Designing a minibinder against an HK97 gp10 family phage protein

The target is an HK97 gp10 family phage protein with this sequence: MANFEEELPRELIKQFEGLEDNATEMMKEMTKVGADIVYKNVKSNMKKSFKTTKALEKGLRITKVYRTSNDEIASKIAFYGYDKEKKSKQYPSGVPIPLIALAREYGTSSGEKKKPFFRKSFKKKEIEDAMLKIQEKYLPKE

The starting binder has this sequence: MSDLAELLAKARAEQPDGGDSELFEVRFALEGSPDDKLIMEMKPFKLSWKSVLKTIEKQVKKRFTDPAQLKALDEFFAKLLSQ

Computed backbone of the complex, before any changes:
Amino acid sequence: MANFEEELPRELIKQFEGLEDNATEMMKEMTKVGADIVYKNVKSNMKKSFKTTKALEKGLRITKVYRTSNDEIASKIAFYGYDKEKKSKQYPSGVPIPLIALAREYGTSSGEKKKPFFRKSFKKKEIEDAMLKIQEKYLPKE
Amino acid sequence: MSDLAELLAKARAEQPDGGDSELFEVRFALEGSPDDKLIMEMKPFKLSWKSVLKTIEKQVKKRFTDPAQLKALDEFFAKLLSQ
């Protein structure tokens, strides 16, 4: 404690001591920007990979940022709902949109070739760069 | 076997080794709804404080070249990470 106080600018130490106070807000913003990038990339990759529908696009959702039971900050990108234009005896409310997305991603034994669009949407460097830019807003100044 | 069971088996077999980083953790998985609805949710994209602190340390250390200051930063962040 005394050692780093002698070697570091006093204002920097004070800002570090305040960093934890803003941690939750910073992490929420970082999580949101990362989740927004994935969401945008999924929509883009769907259009590049197969003929999409309004139902499938509207079924793609992003949650608000939330805190997990393990004290982590999170957001979910997921497919929800039903394609009401594909009702049948097997699917009286319409085919589940998650089922449609799974079939596109992994293919089926009945002839559909896989077209991985979701796993390709996790652009690690793009997400990291955006998150670090948000983090910079909260970093102590010298 | 249903189309859903087949697709879940393929999803389990073809899980990507992607999305993880020093900063965040992402899992590519699908889960059924607890209400027995035909709704599938993907696992959350999530961030931990410990991982954020490590990236903060790296960025701050770039501002310094003095070995004594760098050592002081190592000690300061080691204290924060031990909490």

All structures and binding outcomes described here are computed predictions, not measurements.

Q: The first mutant changes the binder from V to P at position 52 and K to V at position 79. How does it fare?

A: Predicted affinity falls, and the starting design remains the running best. Binder V52 lies against target M27, while binder K79 has no lasting target partner. The mutant cannot be placed reliably on the target. Proline probably disrupts the binder's second helix, though neither change is tested alone.

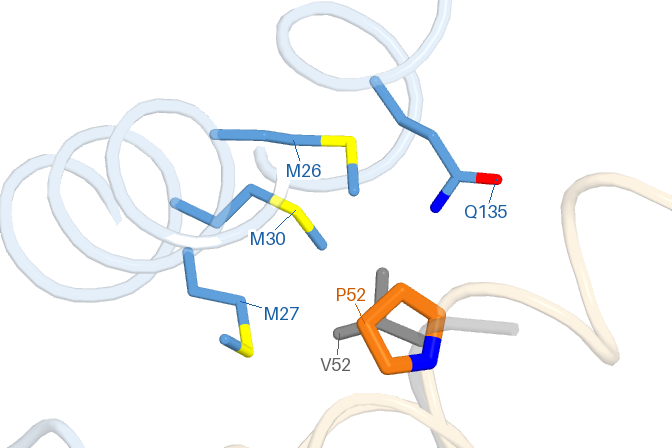
V to P at position 52 beside target M26, M27, M30 and Q135, with the old side chain gray, the new one orange and target residues blue. In every panel, a dashed line is a polar contact in that particular model; only those that persist from model to model count as bonds in the text.

Q: What follows from L to M at position 4 and L to Q at position 23?

A: Predicted affinity holds steady, so neither is kept. In the first helix, binder M4 only grazes target L99, which leucine rested against. Polar Q23 gives up the binder loop's hydrophobic contact with target M30 and M131, apparently at little cost.

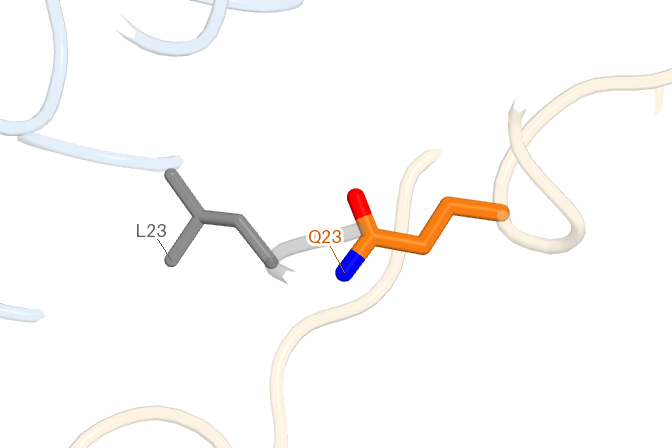
L to Q at position 23, with the old binder overlaid on the new pose and no target residue near enough to draw.

Q: How about E to D at position 22 and A to K at position 72?

A: Predicted affinity is about the same, and the running best stays. Either acid at binder position 22 just brushes target E128. In the third helix, the binder's small A72 nestles against target F4, E7 and L8, whereas lysine only skims target E6 and L8.

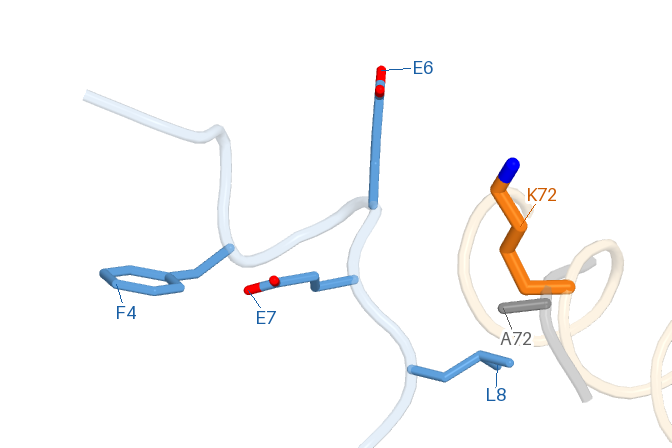
A to K at position 72 near target F4, E6, E7 and L8.

Q: A mutant combines F to W at position 28, E to W at position 41, F to L at position 45 and W to R at position 49. What happens?

A: Predicted affinity rises, making this the running best. The binder settles differently. On its second strand, E41's salt bridge to target K76 gives way to W41, which forms a backbone hydrogen bond with target F79 and fits against target F79, P98, A101, L102, E105, Y106 and F118. Filling this largely hydrophobic pocket plausibly helps, although no change is isolated.

Binder L45 keeps the backbone bond to target S75 and the contact with G34 and A35, trading I77 and I127 for M131. Binder W28 moves from target F118 and R119 to P96 and L99. Binder R49 stays on target M27, leaves L19, A23 and M26, and bonds to the D71 backbone.

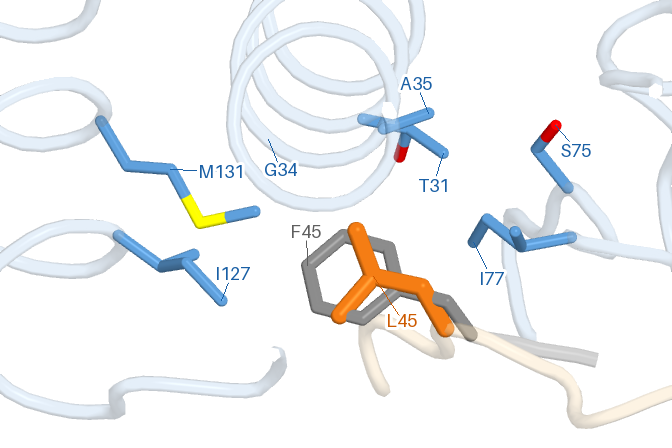
F to L at position 45 among target G34, A35, S75, I77, I127 and M131.

Q: What comes of W to Y at position 28, M to P at position 40, W to D at position 41 and L to F at position 45?

A: Predicted affinity is much lower, no dependable complex emerges, and the mutant is dropped. Aspartate would put a charge in the hydrophobic pocket, and proline, replacing binder M40 against target Y80, could distort the strand. These are likelier causes than F45, which the starting design accommodates.

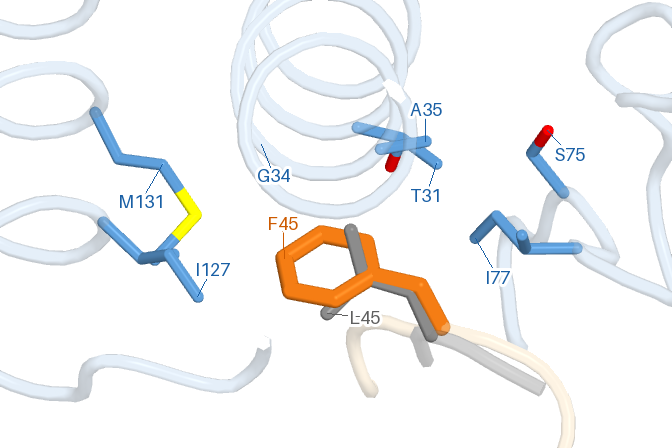
L to F at position 45 near target G34, A35, S75, I127 and M131.

Q: What is the effect of D to N at position 17 and W to M at position 41?

A: Predicted affinity hardly moves, and the running best stands. Neither residue at binder position 17 holds on to the target. Binder M41 preserves the backbone bond and the pocket contacts except target Y106, suggesting that a long, flexible hydrophobic side chain can replace the ring.

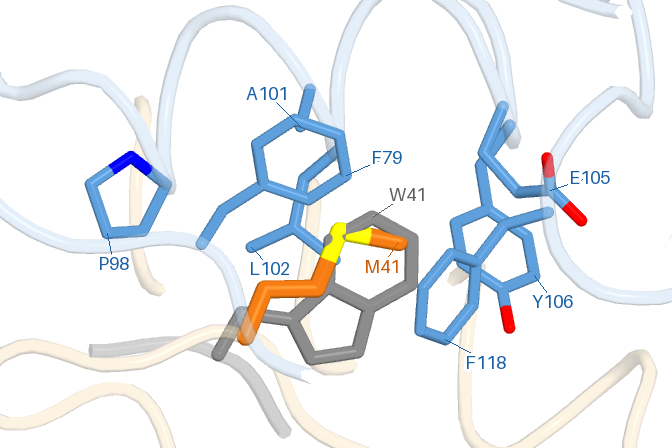
W to M at position 41 among target F79, P98, L102, Y106 and F118.

Q: Do L to M at position 73 and L to R at position 80 make a difference?

A: Predicted affinity stays level, so neither carries forward. Both lie in the binder's third helix. M73 covers target L12 and F16 as leucine does. Binder R80 loses target L19 but forms a salt bridge with E20, perhaps an even trade.

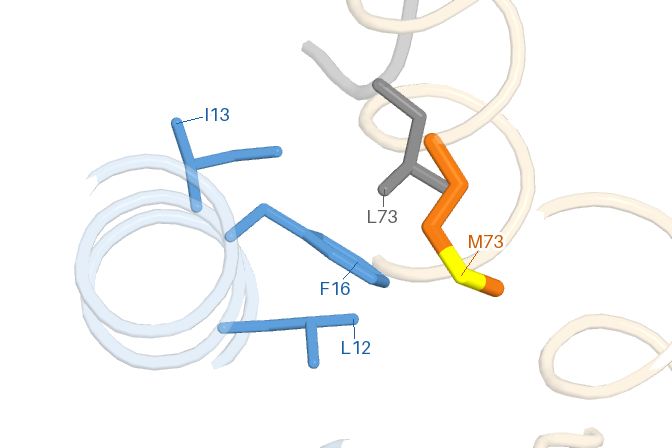
L to M at position 73 beside target L12, I13 and F16.

Q: How does a mutant with P to E at position 44 and R to E at position 63 compare?

A: Its predicted affinity is similar, and it is set aside. Where proline makes only glancing contact, binder E44 hydrogen-bonds to target Y66 and meets A74 and K76. Binder E63 forfeits arginine's hold on target P140 and E142. Gain and loss may cancel.

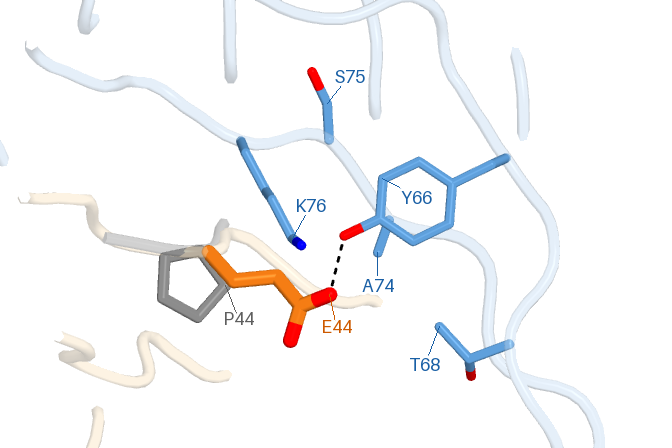
P to E at position 44 near target Y66, A74 and K76.

Q: What about K to E at position 43 and L to F at position 45?

A: Predicted affinity is essentially unchanged, as is the running best. The binder repositions. Its residue 43 abandons target F118, F122 and the backbone bond to I77 for Y66, A74 and K76. Binder F45 additionally reaches target T31, V38 and I127 but loses the S75 backbone bond. Extra side-chain contact may merely offset poorer strand pairing.

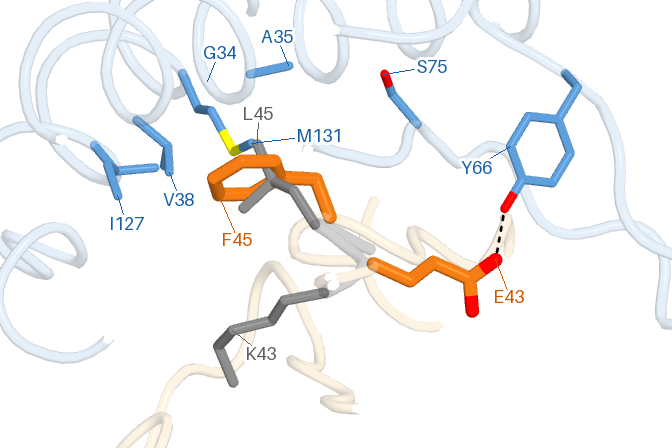
L to F at position 45 and K to E at position 43, with target G34, A35, Y66, S75 and M131.

Q: A mutant carries G to T at position 19, D to N at position 35, A to E at position 72 and L to F at position 80. What results?

A: Predicted affinity is lower, so it is discarded. Binder position 19 stays clear of the target, and N35 loses a hydrogen bond to target S93. Binder E72 moves from target I13 to L8, F80 loses target L19, and binder L73 leaves target L12 and F16. Displacement of the third helix from this hydrophobic surface may contribute.

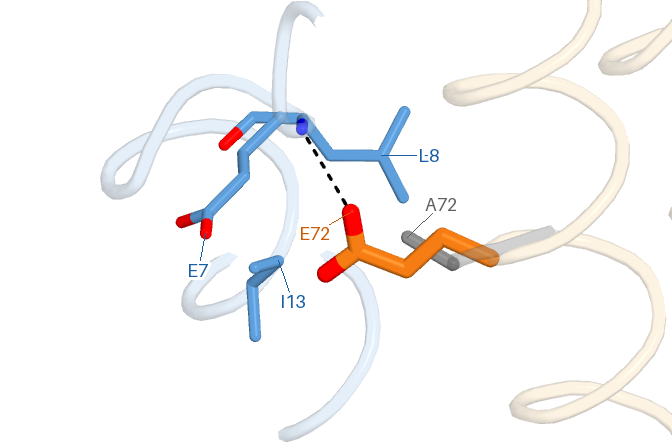
A to E at position 72 near target E7, L8 and I13, with the old binder overlaid on the new pose.

Q: Where do E to A at position 14 and S to R at position 48 lead?

A: Predicted affinity falls, and neither is retained. Binder A14 still touches target Y106 but cannot form salt bridges with K114 and R119. Binder R48 turns a slight contact with target E72 into a salt bridge. The binder also sits differently, with W41 losing target P98, so the lost bridges need not be the cause.

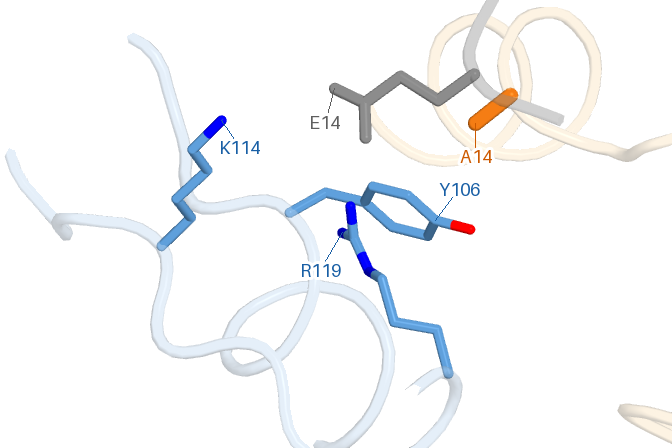
E to A at position 14 near target Y106, K114 and R119.

Q: What happens with K to S at position 10, D to I at position 17, W to L at position 41 and V to N at position 60?

A: Predicted affinity falls sharply, with no reliable placement, and the running best stays. The changes remove binder K10 from target Y106 and G107, shrink the pocket residue and put a polar group where binder V60 meets target F16. Binder D17 has no stable contact to lose. The losses may add up.

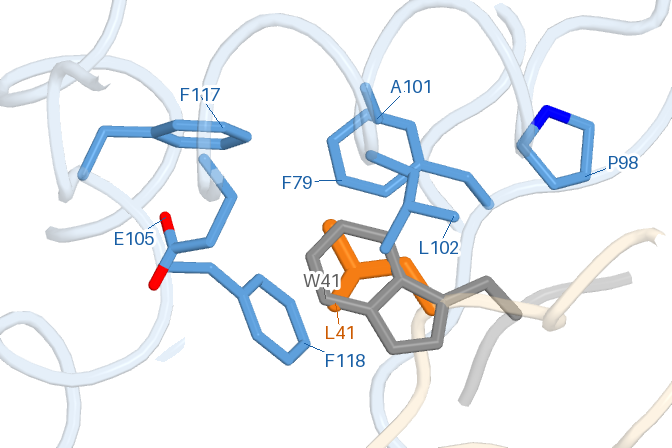
W to L at position 41 among target F79, P98, L102 and F118.

Q: How do L to Q at position 7 and E to D at position 14 turn out?

A: Predicted affinity is comparable, and neither is adopted. Binder Q7 leaves hydrophobic target L99, L102 and A103 for T108. The shorter D14 loses target Y106 and both salt bridges, so those bridges appear dispensable.

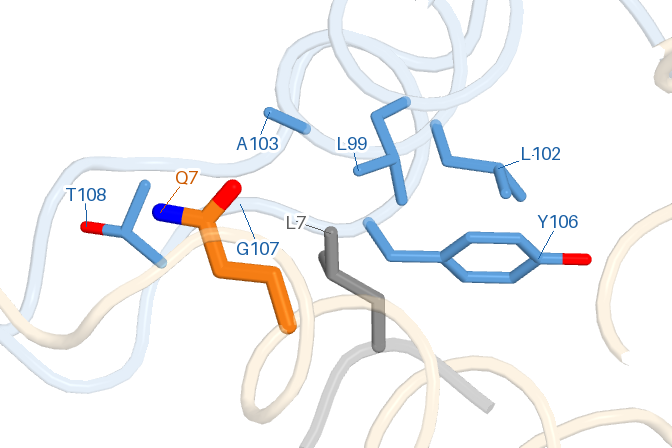
L to Q at position 7 near target L99, L102, A103 and T108.

Q: What do K to G at position 43 and I to V at position 56 do?

A: Predicted affinity is higher, and the mutant becomes the running best. Binder G43 keeps the backbone bond to target I77 while shedding contact with F118 and F122. Binder V56, in the second helix, retains target M26, Q135 and L139 but loses L19. Binder D20 and S21 newly engage target K124, and S21 bonds to E128. Smaller side chains may let that loop settle, but the contacts give no clear explanation.

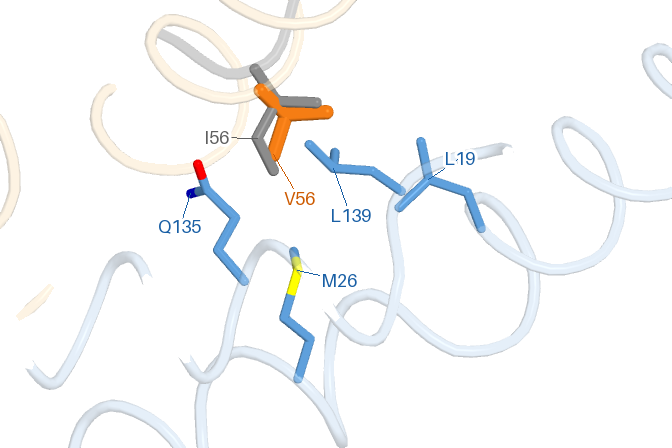
I to V at position 56 beside target L19, M26, Q135 and L139.

Q: A mutant has L to H at position 8, P to K at position 16, L to V at position 38 and L to S at position 53. How does it do?

A: Predicted affinity is far lower, and it is dropped. Binder positions 8, 16 and 53 lose faint contacts with target L102, R119 and A23/M26, respectively, while position 38 still grazes target Y82. Such small losses hardly explain the fall. The leucines may support the binder's own fold, as binder W41 also slips off target F79 and P98.

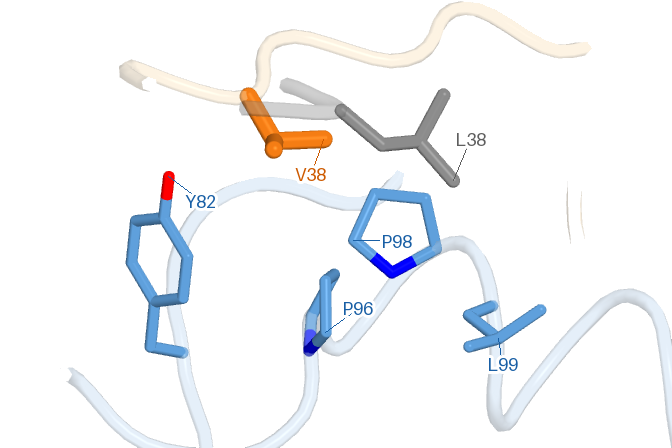
L to V at position 38 near target Y82, P96, P98 and L99.

Q: What follows from I to K at position 39 and M to S at position 42?

A: Predicted affinity rises, giving a new running best. On the second strand, binder K39 lies against target Y80, which isoleucine only brushes, and binder S42 keeps methionine's contacts with target K76 and A78. Elsewhere, binder E14 bonds to target Y106, P16 meets target F122, and D17 pairs with the target R119 backbone. Lysine's long chain may suit the aromatic ring, but neither change is isolated.

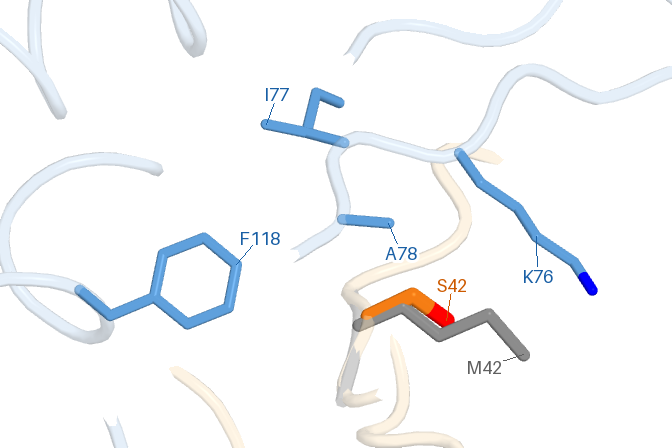
M to S at position 42 beside target K76, I77, A78 and F118.

That mutant is the best overall, with far higher predicted affinity than the start and a confidently modelled interface: MSDLAELLAKARAEQPDGGDSELFEVRWALEGSPDDKLKMWSGPLKLSRKSVLKTVEKQVKKRFTDPAQLKALDEFFAKLLSQ

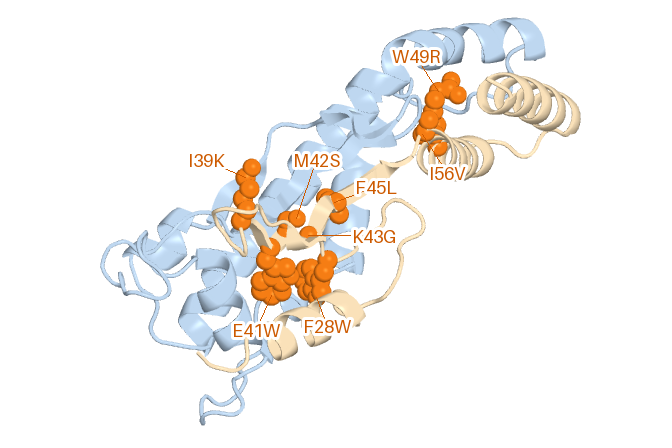
The final complex, with the target pale blue, the binder pale orange and side chains that differ from the start as orange spheres.

The predictions favor a binder strand whose positions 41, 43, 45 and 47 pair through the backbone with target F79, I77, S75 and I73. Position 41 suits tryptophan or methionine in the pocket around target P98, L102 and F118. Leucines at binder positions 45 and 47 cover the surface around target M131. Small residues at 42 and 43, lysine at 39, tryptophan at 28 and arginine at 49 all belong to favored combinations. Hydrophobic binder residues at 52, 56, 60 and 73 cover target M27, M26 and F16.

The predictions disfavor combinations that put proline at binder position 40 or 52, aspartate or leucine at 41, or polar residues at 8, 53 or 60, though individual blame is uncertain. Added salt bridges do not reliably raise predicted affinity.